# A minibinder against the RelE toxin

The target site on RelE, an addiction module toxin from Gammaproteobacteria, is crowded with lysines and arginines, with a few nonpolar residues among them. These long, flexible side chains offer both a charged tip and a hydrocarbon stem. The problem for a binder is deciding where to pair with the charge and where to cover the stem, since either contact must repay the cost of displacing water.

Target sequence: MKIFIVDDTETALSVPLILNAMSHELRISLFNKLNTYVEHGDIYSCKNLKVLKPKIWKYKGTIYKLRVDAGKESIRVLFAKSKEGDIVIIHVFVKTTRKTPQKEAYRAITVNNLLYKLEKKLYIS

Starting binder, 66 residues: NITKEKFFEFAKEYLEKVLGISVSEDNDDYDNGDFREWTANKARSNGYSITEEQAKKYSFLFQLAQ

The two are predicted to dock like this:
């Protein structure tokens, strides 16, 4: 199972740009969590995995939401699955509330709707 | 054996009545393992049989149905 990230320069839809705005500690924690998951994991059995609820957010498809903790901060990694079964990270944000913020959900939905034409980069193999 | 629809009834009960979480909210402040365990145990106490794999599958489908 491979992990890709959206990095499309023409649309400025870039997960690396979002990650670069985060602290070094958060980026390391994210990388380590994803590596551990790829090595060991049925992501669907993971206790940290939920979905962005389709009826609440009124979108088609499936956007997964993975919790990653780093010190006092908690982040959400939003991803879709490719037809090959690979992970495609479409958005990342720092979670500060119990509910998913509207701007973060709409960002992920927008990227997911465009996913078929966006440039993607290999992140973890 | 338990149906998906009956499992969803117990799952809704856990969120709404045990945790006080509305199913109309995208609230992820609960443990997926606790959710599966409670819901499966509730089903068994009501006379249904349910495997661990069924509990995993139905728990995931419950989220997709929200």
């Amino acid at each position: 199972m491979k992990i890709f990230i959206v990095d499309d320069t023409e649309t400025a839809l870039s997960v690396p740009l979002i990650l670069n705005a985060m602290s070094h500690e958060l980026r390391i924690s994210l990388f380590n969590k994803l590596n551990t998951y790829v090595e060991h994991g049925d992501i669907y059995s993971c206790k940290n995995l939920k979905v962005l609820k389709p009826k609440i957010w009124k979108y088609k498809g499936t956007i997964y939401k993975l919790r990653v903790d780093a010190g006092k901060e908690s982040i959400r990694v939003l991803f879709a699955k490719s037809k090959e079964g690979d992970i495609v990270i479409i958005h990342v944000f720092v979670k500060t509330t119990r509910k998913t913020p509207q701007k973060e959900a709409y960002r992920a939905i927008t990227v997911n709707n465009l996913l078929y034409k966006l440039e993607k980069k290999l992140y973890i193999s | 054996n338990i149906t998906k629809e009956k499992f969803f009834e117990f799952a809704k009960e856990y969120l709404e009545k045990v945790l006080g979480i509305s199913v109309s909210e995208d609230n992820d402040d609960y443990d997926n393992g606790d959710f599966r365990e409670w819901t499966a145990n509730k089903a068994r106490s009501n006379g249904y049989s349910i495997t661990e794999e069924q509990a995993k599958k139905y728990s995931f489908l419950f989220q997709l149905a929200q």

The binder initially meets the target's Lys53, Lys65, Arg76, Arg98 and Lys99 with an acidic loop. Its helix 2 sits by the target's Lys47, and its helix 3 lies across the target's Val51. All structures and binding effects here are computed estimates, and none has been tested by experiment. Each mutant is built on and compared with the reference, meaning the best design up to that point.

## The acidic loop

Incorporating N27Y is predicted to boost affinity. The binder's Asn27 only grazes the target's Arg98, whereas Tyr27 lies against both Arg98 and Lys99. A broad aromatic ring suits the stems and charged ends of such residues, which may explain the gain. The binder's Asp26 also picks up contact with the target's Thr100, and its Lys56 with the target's Tyr44. This mutant becomes the reference.

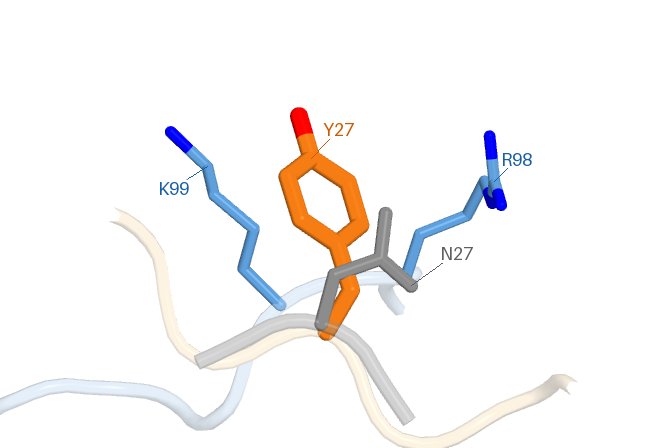
N27Y beside the target's Arg98 and Lys99, with the old side chain in gray, the new one in orange and target residues in blue. These views use one predicted model apiece and draw its polar contacts as dashes; the text counts only contacts that most of the models share.

The expected outcome of D26S is a large loss of binding. The binder's Asp26 rests against the target's Lys53, Trp57 and Thr100, forms a salt bridge with Lys65, and hydrogen bonds to Trp57 and, through its backbone, to Thr100. With serine, the complex cannot be modeled reliably. A short, neutral hydroxyl probably cannot replace a carboxylate that serves several partners, and Asp26 stays.

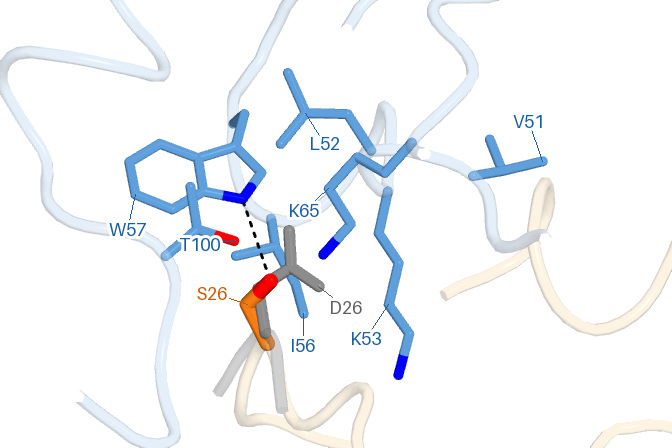
D26S with the target's Lys53, Trp57, Lys65 and Thr100 among the surrounding residues.

Compared with the reference, the binder carrying E25P shows a steep drop in predicted affinity. The binder's Glu25 runs along the target's Lys99 and pairs with its charge, while the proline mutant has no dependable placement. Proline removes the charge and restricts the loop backbone, and either effect could contribute. The substitution is dropped.

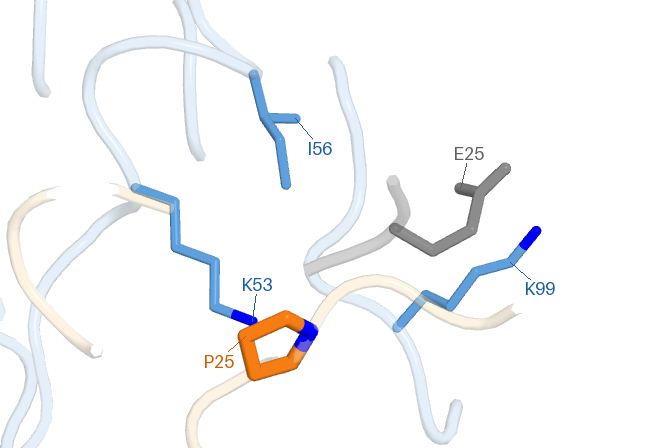
E25P laid onto the earlier design's pose, near the target's Lys53, Ile56 and Lys99.

The computed binding call for D28G is a large loss. The binder's Asp28 forms salt bridges with the target's Lys65, Arg76 and Lys95, and the way the glycine mutant docks is uncertain. Glycine likely leaves this positive cluster without its counter-charge and may loosen the loop as well. The reference keeps Asp28.

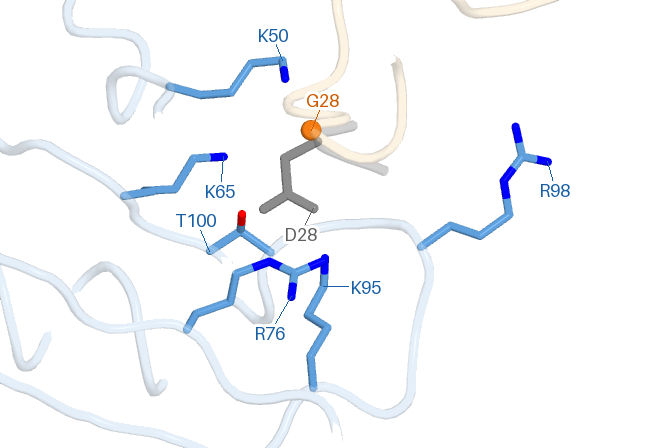
D28G amid target residues including Lys65, Arg76 and Lys95.

D26K is predicted to be strongly unfavorable for binding. It replaces the binder's aspartate, which engages the target's Trp57 and Lys65, with a long positive side chain, and no trustworthy complex emerges. Repulsion from Lys65 may add to the damage, but neutral serine also fares badly, so the shared cause is probably the missing carboxylate. Lysine is not kept.

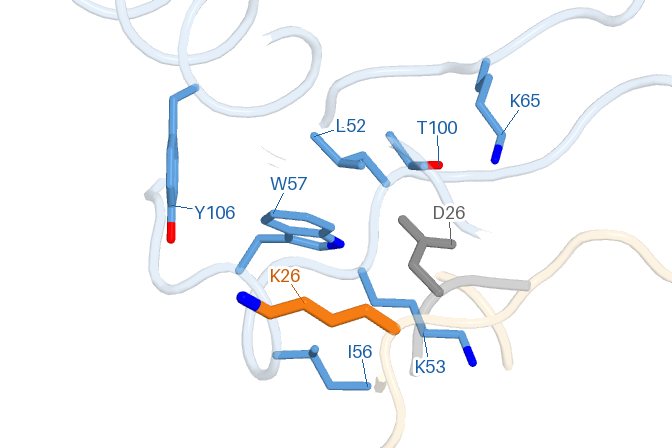
D26K with nearby target residues including Lys53, Trp57, Lys65 and Thr100.

## Helix 2 and the approach to it

The R36W mutant shows improved binding in the prediction. The binder's Arg36, in helix 2, hydrogen bonds to the backbone of the target's Tyr44. Trp36 gives up that bond and settles against the target's Lys47. Covering a lysine with an indole ring, while removing a positive charge near a positive surface, plausibly outweighs the lost bond. The reference now carries Tyr27 and Trp36.

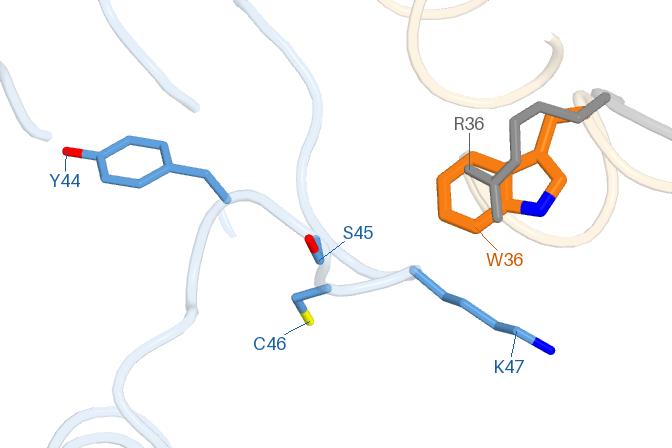
R36W next to the target's Tyr44, Ser45, Cys46 and Lys47.

Incorporating Y30V is expected to reduce affinity sharply. The binder's Tyr30, in the loop before helix 2, leans on the target's Lys50 and hydrogen bonds to it through the backbone. The valine mutant yields no reliable bound arrangement. Valine has the same backbone groups, so the loss may reflect the missing ring or a loop reshaped by the branched side chain. Tyr30 remains.

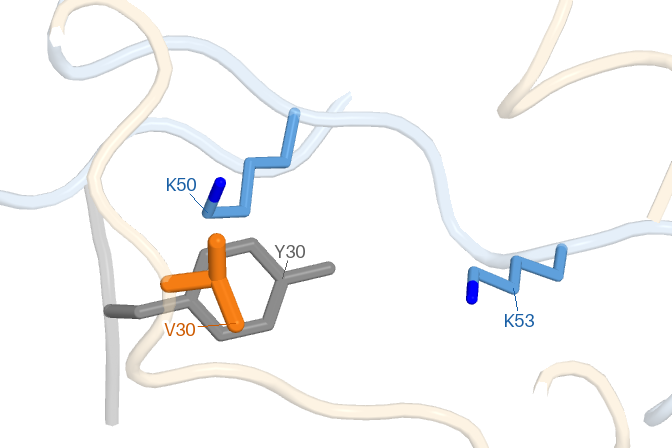
Y30V beside the target's Lys50 and Lys53.

## The Val51 patch and the loop contacts

The modeled outcome of F60W is a large loss of binding. The binder's Phe60, in helix 3, sits on the target's Val51 and Tyr64. Trp60 keeps these neighbors and also reaches the target's Ile43, Tyr44, Leu49 and Lys50. Elsewhere, however, the binder's Asp28 loses its salt bridge to the target's Arg76, and its Asn32 loses a hydrogen bond to the backbone of the target's Leu49. The larger ring seems to shift the binder at the expense of these polar contacts, and Phe60 is retained.

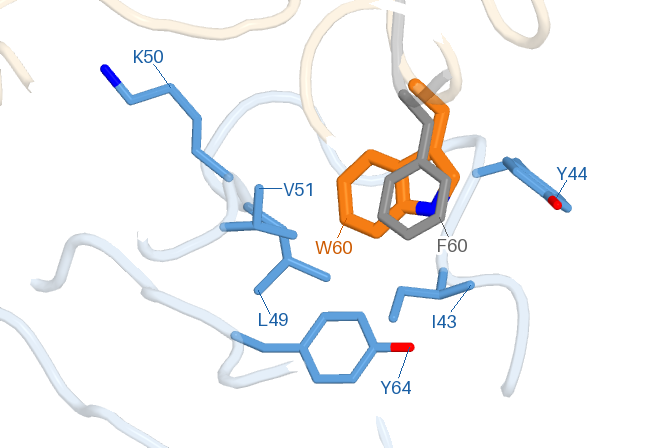
F60W among the target's Ile43, Tyr44, Leu49, Lys50, Val51 and Tyr64.

Relative to the reference, the binder carrying Y27D shows much lower predicted affinity. The binder's Asp27 touches the target's Arg98 and forms a salt bridge with it, but lacks the tyrosine's contact with Lys99. Since tyrosine also outperforms asparagine, this position appears to reward a ring that spans both target side chains more than a short polar group, even one of complementary charge. Tyr27 stays.

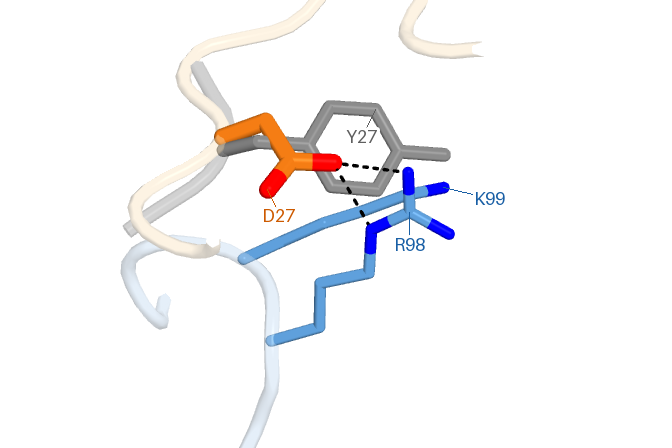
Y27D alongside the target's Arg98 and Lys99.

The predicted call for Q63M is a large loss of binding. The binder's Gln63, in helix 3, contacts the target's Lys50 and hydrogen bonds to the backbone of Val51. Methionine keeps the Lys50 contact but has no amide to make that bond, which is the likely cost. A new hydrogen bond from the binder's Asp26 to the target's Thr100 does not make up for it, and the mutant is set aside.

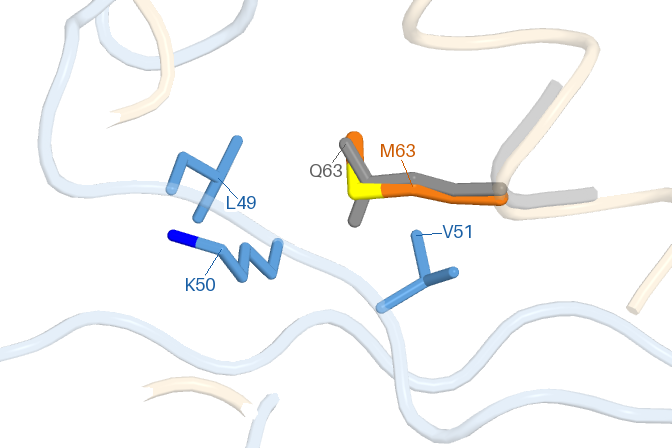
Q63M near the target's Leu49, Lys50 and Val51.

D28N is computed to be highly unfavorable for binding. In the current reference, the binder's Asp28 pairs with the target's Lys65 and Arg76, while its backbone hydrogen bonds to Arg76 and Arg98. Asparagine has nearly the same shape without the charge, yet the mutant cannot be placed with confidence. Taken with the glycine result, this points to the negative charge as the essential feature, and Asp28 is kept.

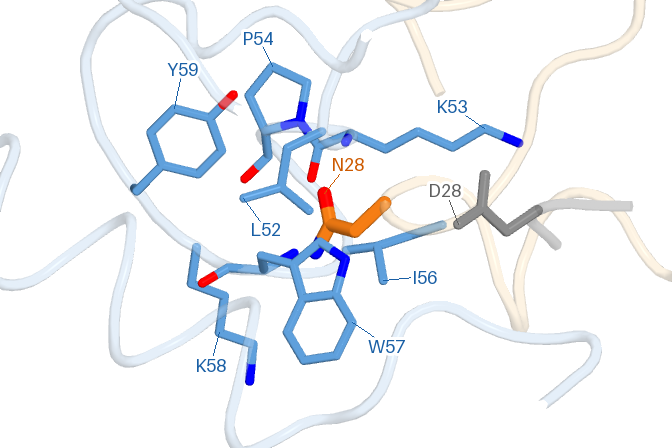
D28N laid onto the earlier design's pose, with target residues including Leu52, Lys53, Ile56 and Trp57.

The E25Y mutant shows greatly reduced binding in the model. The binder's Tyr25 still lies along the target's Lys99 and adds a backbone hydrogen bond to Lys53, and the binder's Asp28 gains contact and a hydrogen bond with the target's Thr100. The salt bridge to Lys99 is gone, however. Proline removes it too, suggesting that charge matters more here than added surface. Glu25 remains.

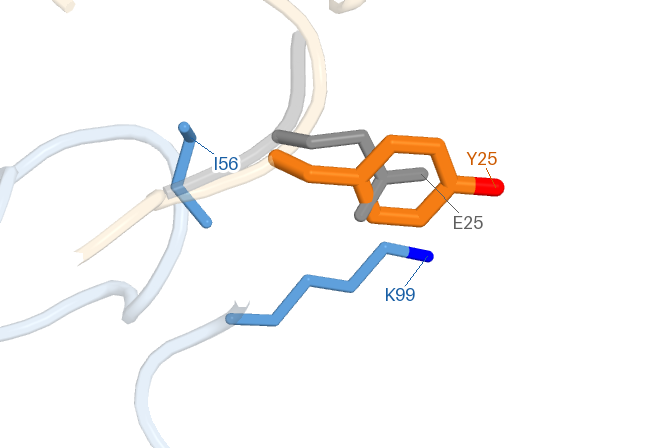
E25Y beside the target's Ile56 and Lys99.

Incorporating N32W is predicted to lower affinity substantially. The binder's Asn32, in helix 2, hydrogen bonds to the backbone of the target's Leu49, and its own backbone bonds to that of Lys47. Trp32 still touches the target's Lys47 and Lys50 but loses these bonds. The bulky ring probably prevents the close approach that a small amide allows, and it is not carried forward.

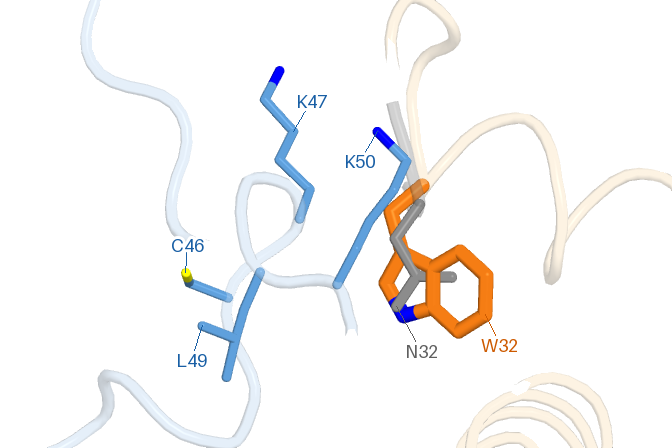
N32W with the target's Cys46, Lys47, Leu49 and Lys50.

## Helix 3 and the margins of the loop

The expected outcome of L61E is a gain in binding. Neither leucine nor glutamate at this helix 3 position makes lasting contact with the target, so direct contacts do not explain the result. The binder's Asp28 does gain a salt bridge to the target's Lys50. A small shift in pose or greater overall attraction to the positive site could be responsible. Glu61 joins the reference.

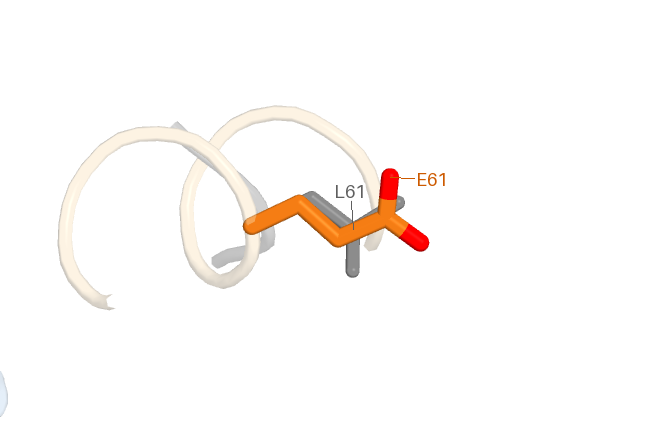
L61E, with no target residue close enough to be drawn.

Against the reference, the binder carrying Q63A shows a large fall in computed affinity. The binder's Ala63 only brushes the target's Val51, giving up the glutamine's hydrogen bond to that residue's backbone and its contact with Lys50. The binder's Asp28 also loses its salt bridge to Lys50. Long methionine and short alanine both lack the amide, which supports the hydrogen bond as the key feature. Gln63 stays.

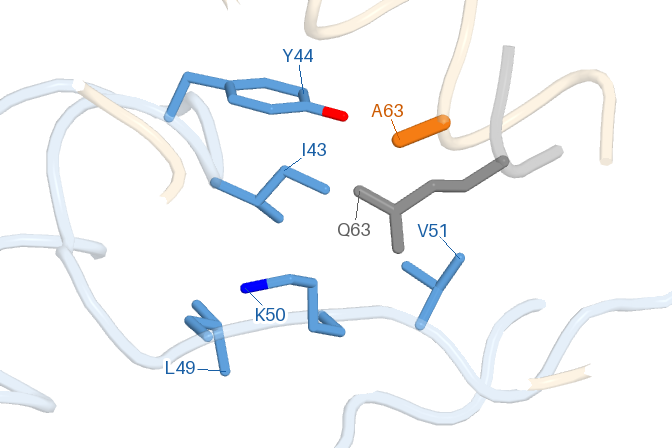
Q63A near the target's Ile43, Tyr44, Leu49, Lys50 and Val51.

The modeled binding call for D31T and L64K together is a gain. In the binder's loop, Asp31 forms a salt bridge with the target's Arg67, whereas Thr31 makes only glancing contact with Lys47, Asn48 and Arg67. In helix 3, Lys64 rests on the target's Val51 as Leu64 does, presumably through its hydrocarbon stem. These contacts do not explain the gain, and neither substitution is tested alone, so neither can be credited. Both enter the reference.

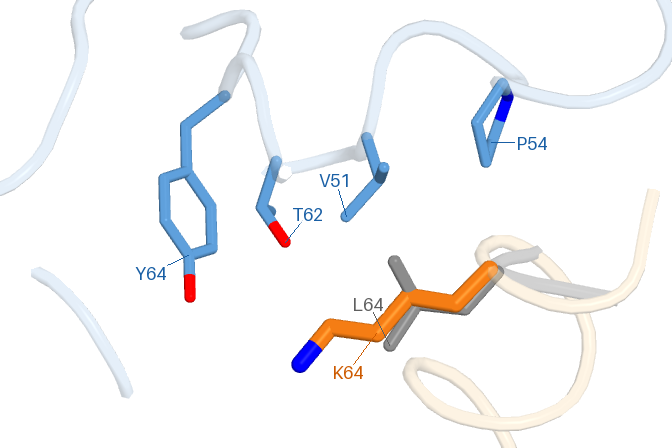
L64K beside the target's Val51, Pro54, Thr62 and Tyr64.

E25Y, made on this updated reference, is predicted to be strongly unfavorable for binding. The binder's Tyr25 keeps contact with the target's Lys99 but loses the salt bridge and, this time, a backbone hydrogen bond to Lys53. The binder's Asp26 gains hydrogen bonds to the target's Lys53 and Thr100 without rescuing the mutant. The lost charge pair is common to both backgrounds and is the likeliest cause, so Glu25 is retained.

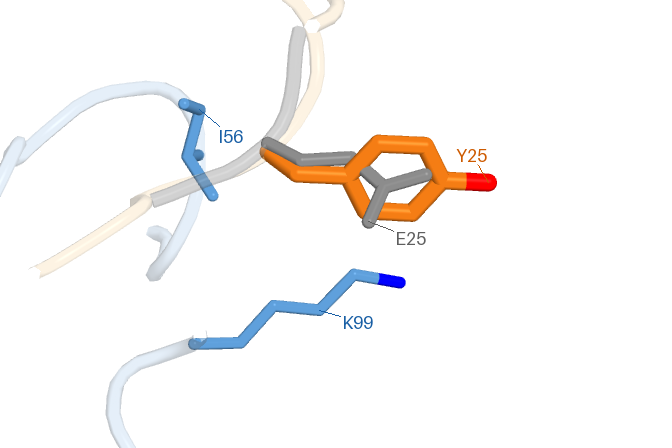
E25Y in the updated reference, near the target's Ile56 and Lys99.

## The final design

The best design combines N27Y, D31T, R36W, L61E and L64K. Its interface is modeled with confidence, and it is predicted to bind far better than the starting binder.

Final sequence: NITKEKFFEFAKEYLEKVLGISVSEDYDDYTNGDFWEWTANKARSNGYSITEEQAKKYSFEFQKAQ

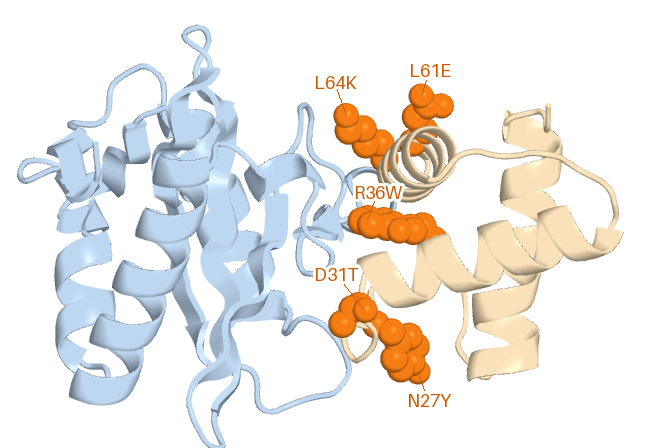
The final complex, with the target in pale blue, the binder in pale orange and side chains that differ from the start as orange spheres.

## What RelE wants from a binder

The predictions favor a loop with precisely placed carboxylates: the binder's Glu25 for the target's Lys99, Asp26 for Trp57 and Lys65, and Asp28 for Lys50, Lys65 and Arg76. They also favor aromatic rings against basic side chains, with the binder's Tyr27 on the target's Arg98 and Lys99, Tyr30 on Lys50, and Trp36 on Lys47.

In the helices, the models prefer amides at binder positions 32 and 63, which hydrogen bond to the target's backbone at Leu49 and Val51. They prefer phenylalanine at binder position 60, over the target's Val51 and Tyr64. Glutamate is favored at 61 despite lying outside the contact surface, and Thr31 and Lys64 are supported only as a pair.

The changes to avoid, by these predictions, are removing the charge at binder positions 25, 26 or 28, shrinking the rings at 27 or 30, replacing the amides with nonpolar groups, and enlarging position 60 to tryptophan. An extra salt bridge or a wider contact area is not enough when it displaces an interaction that already fits the site.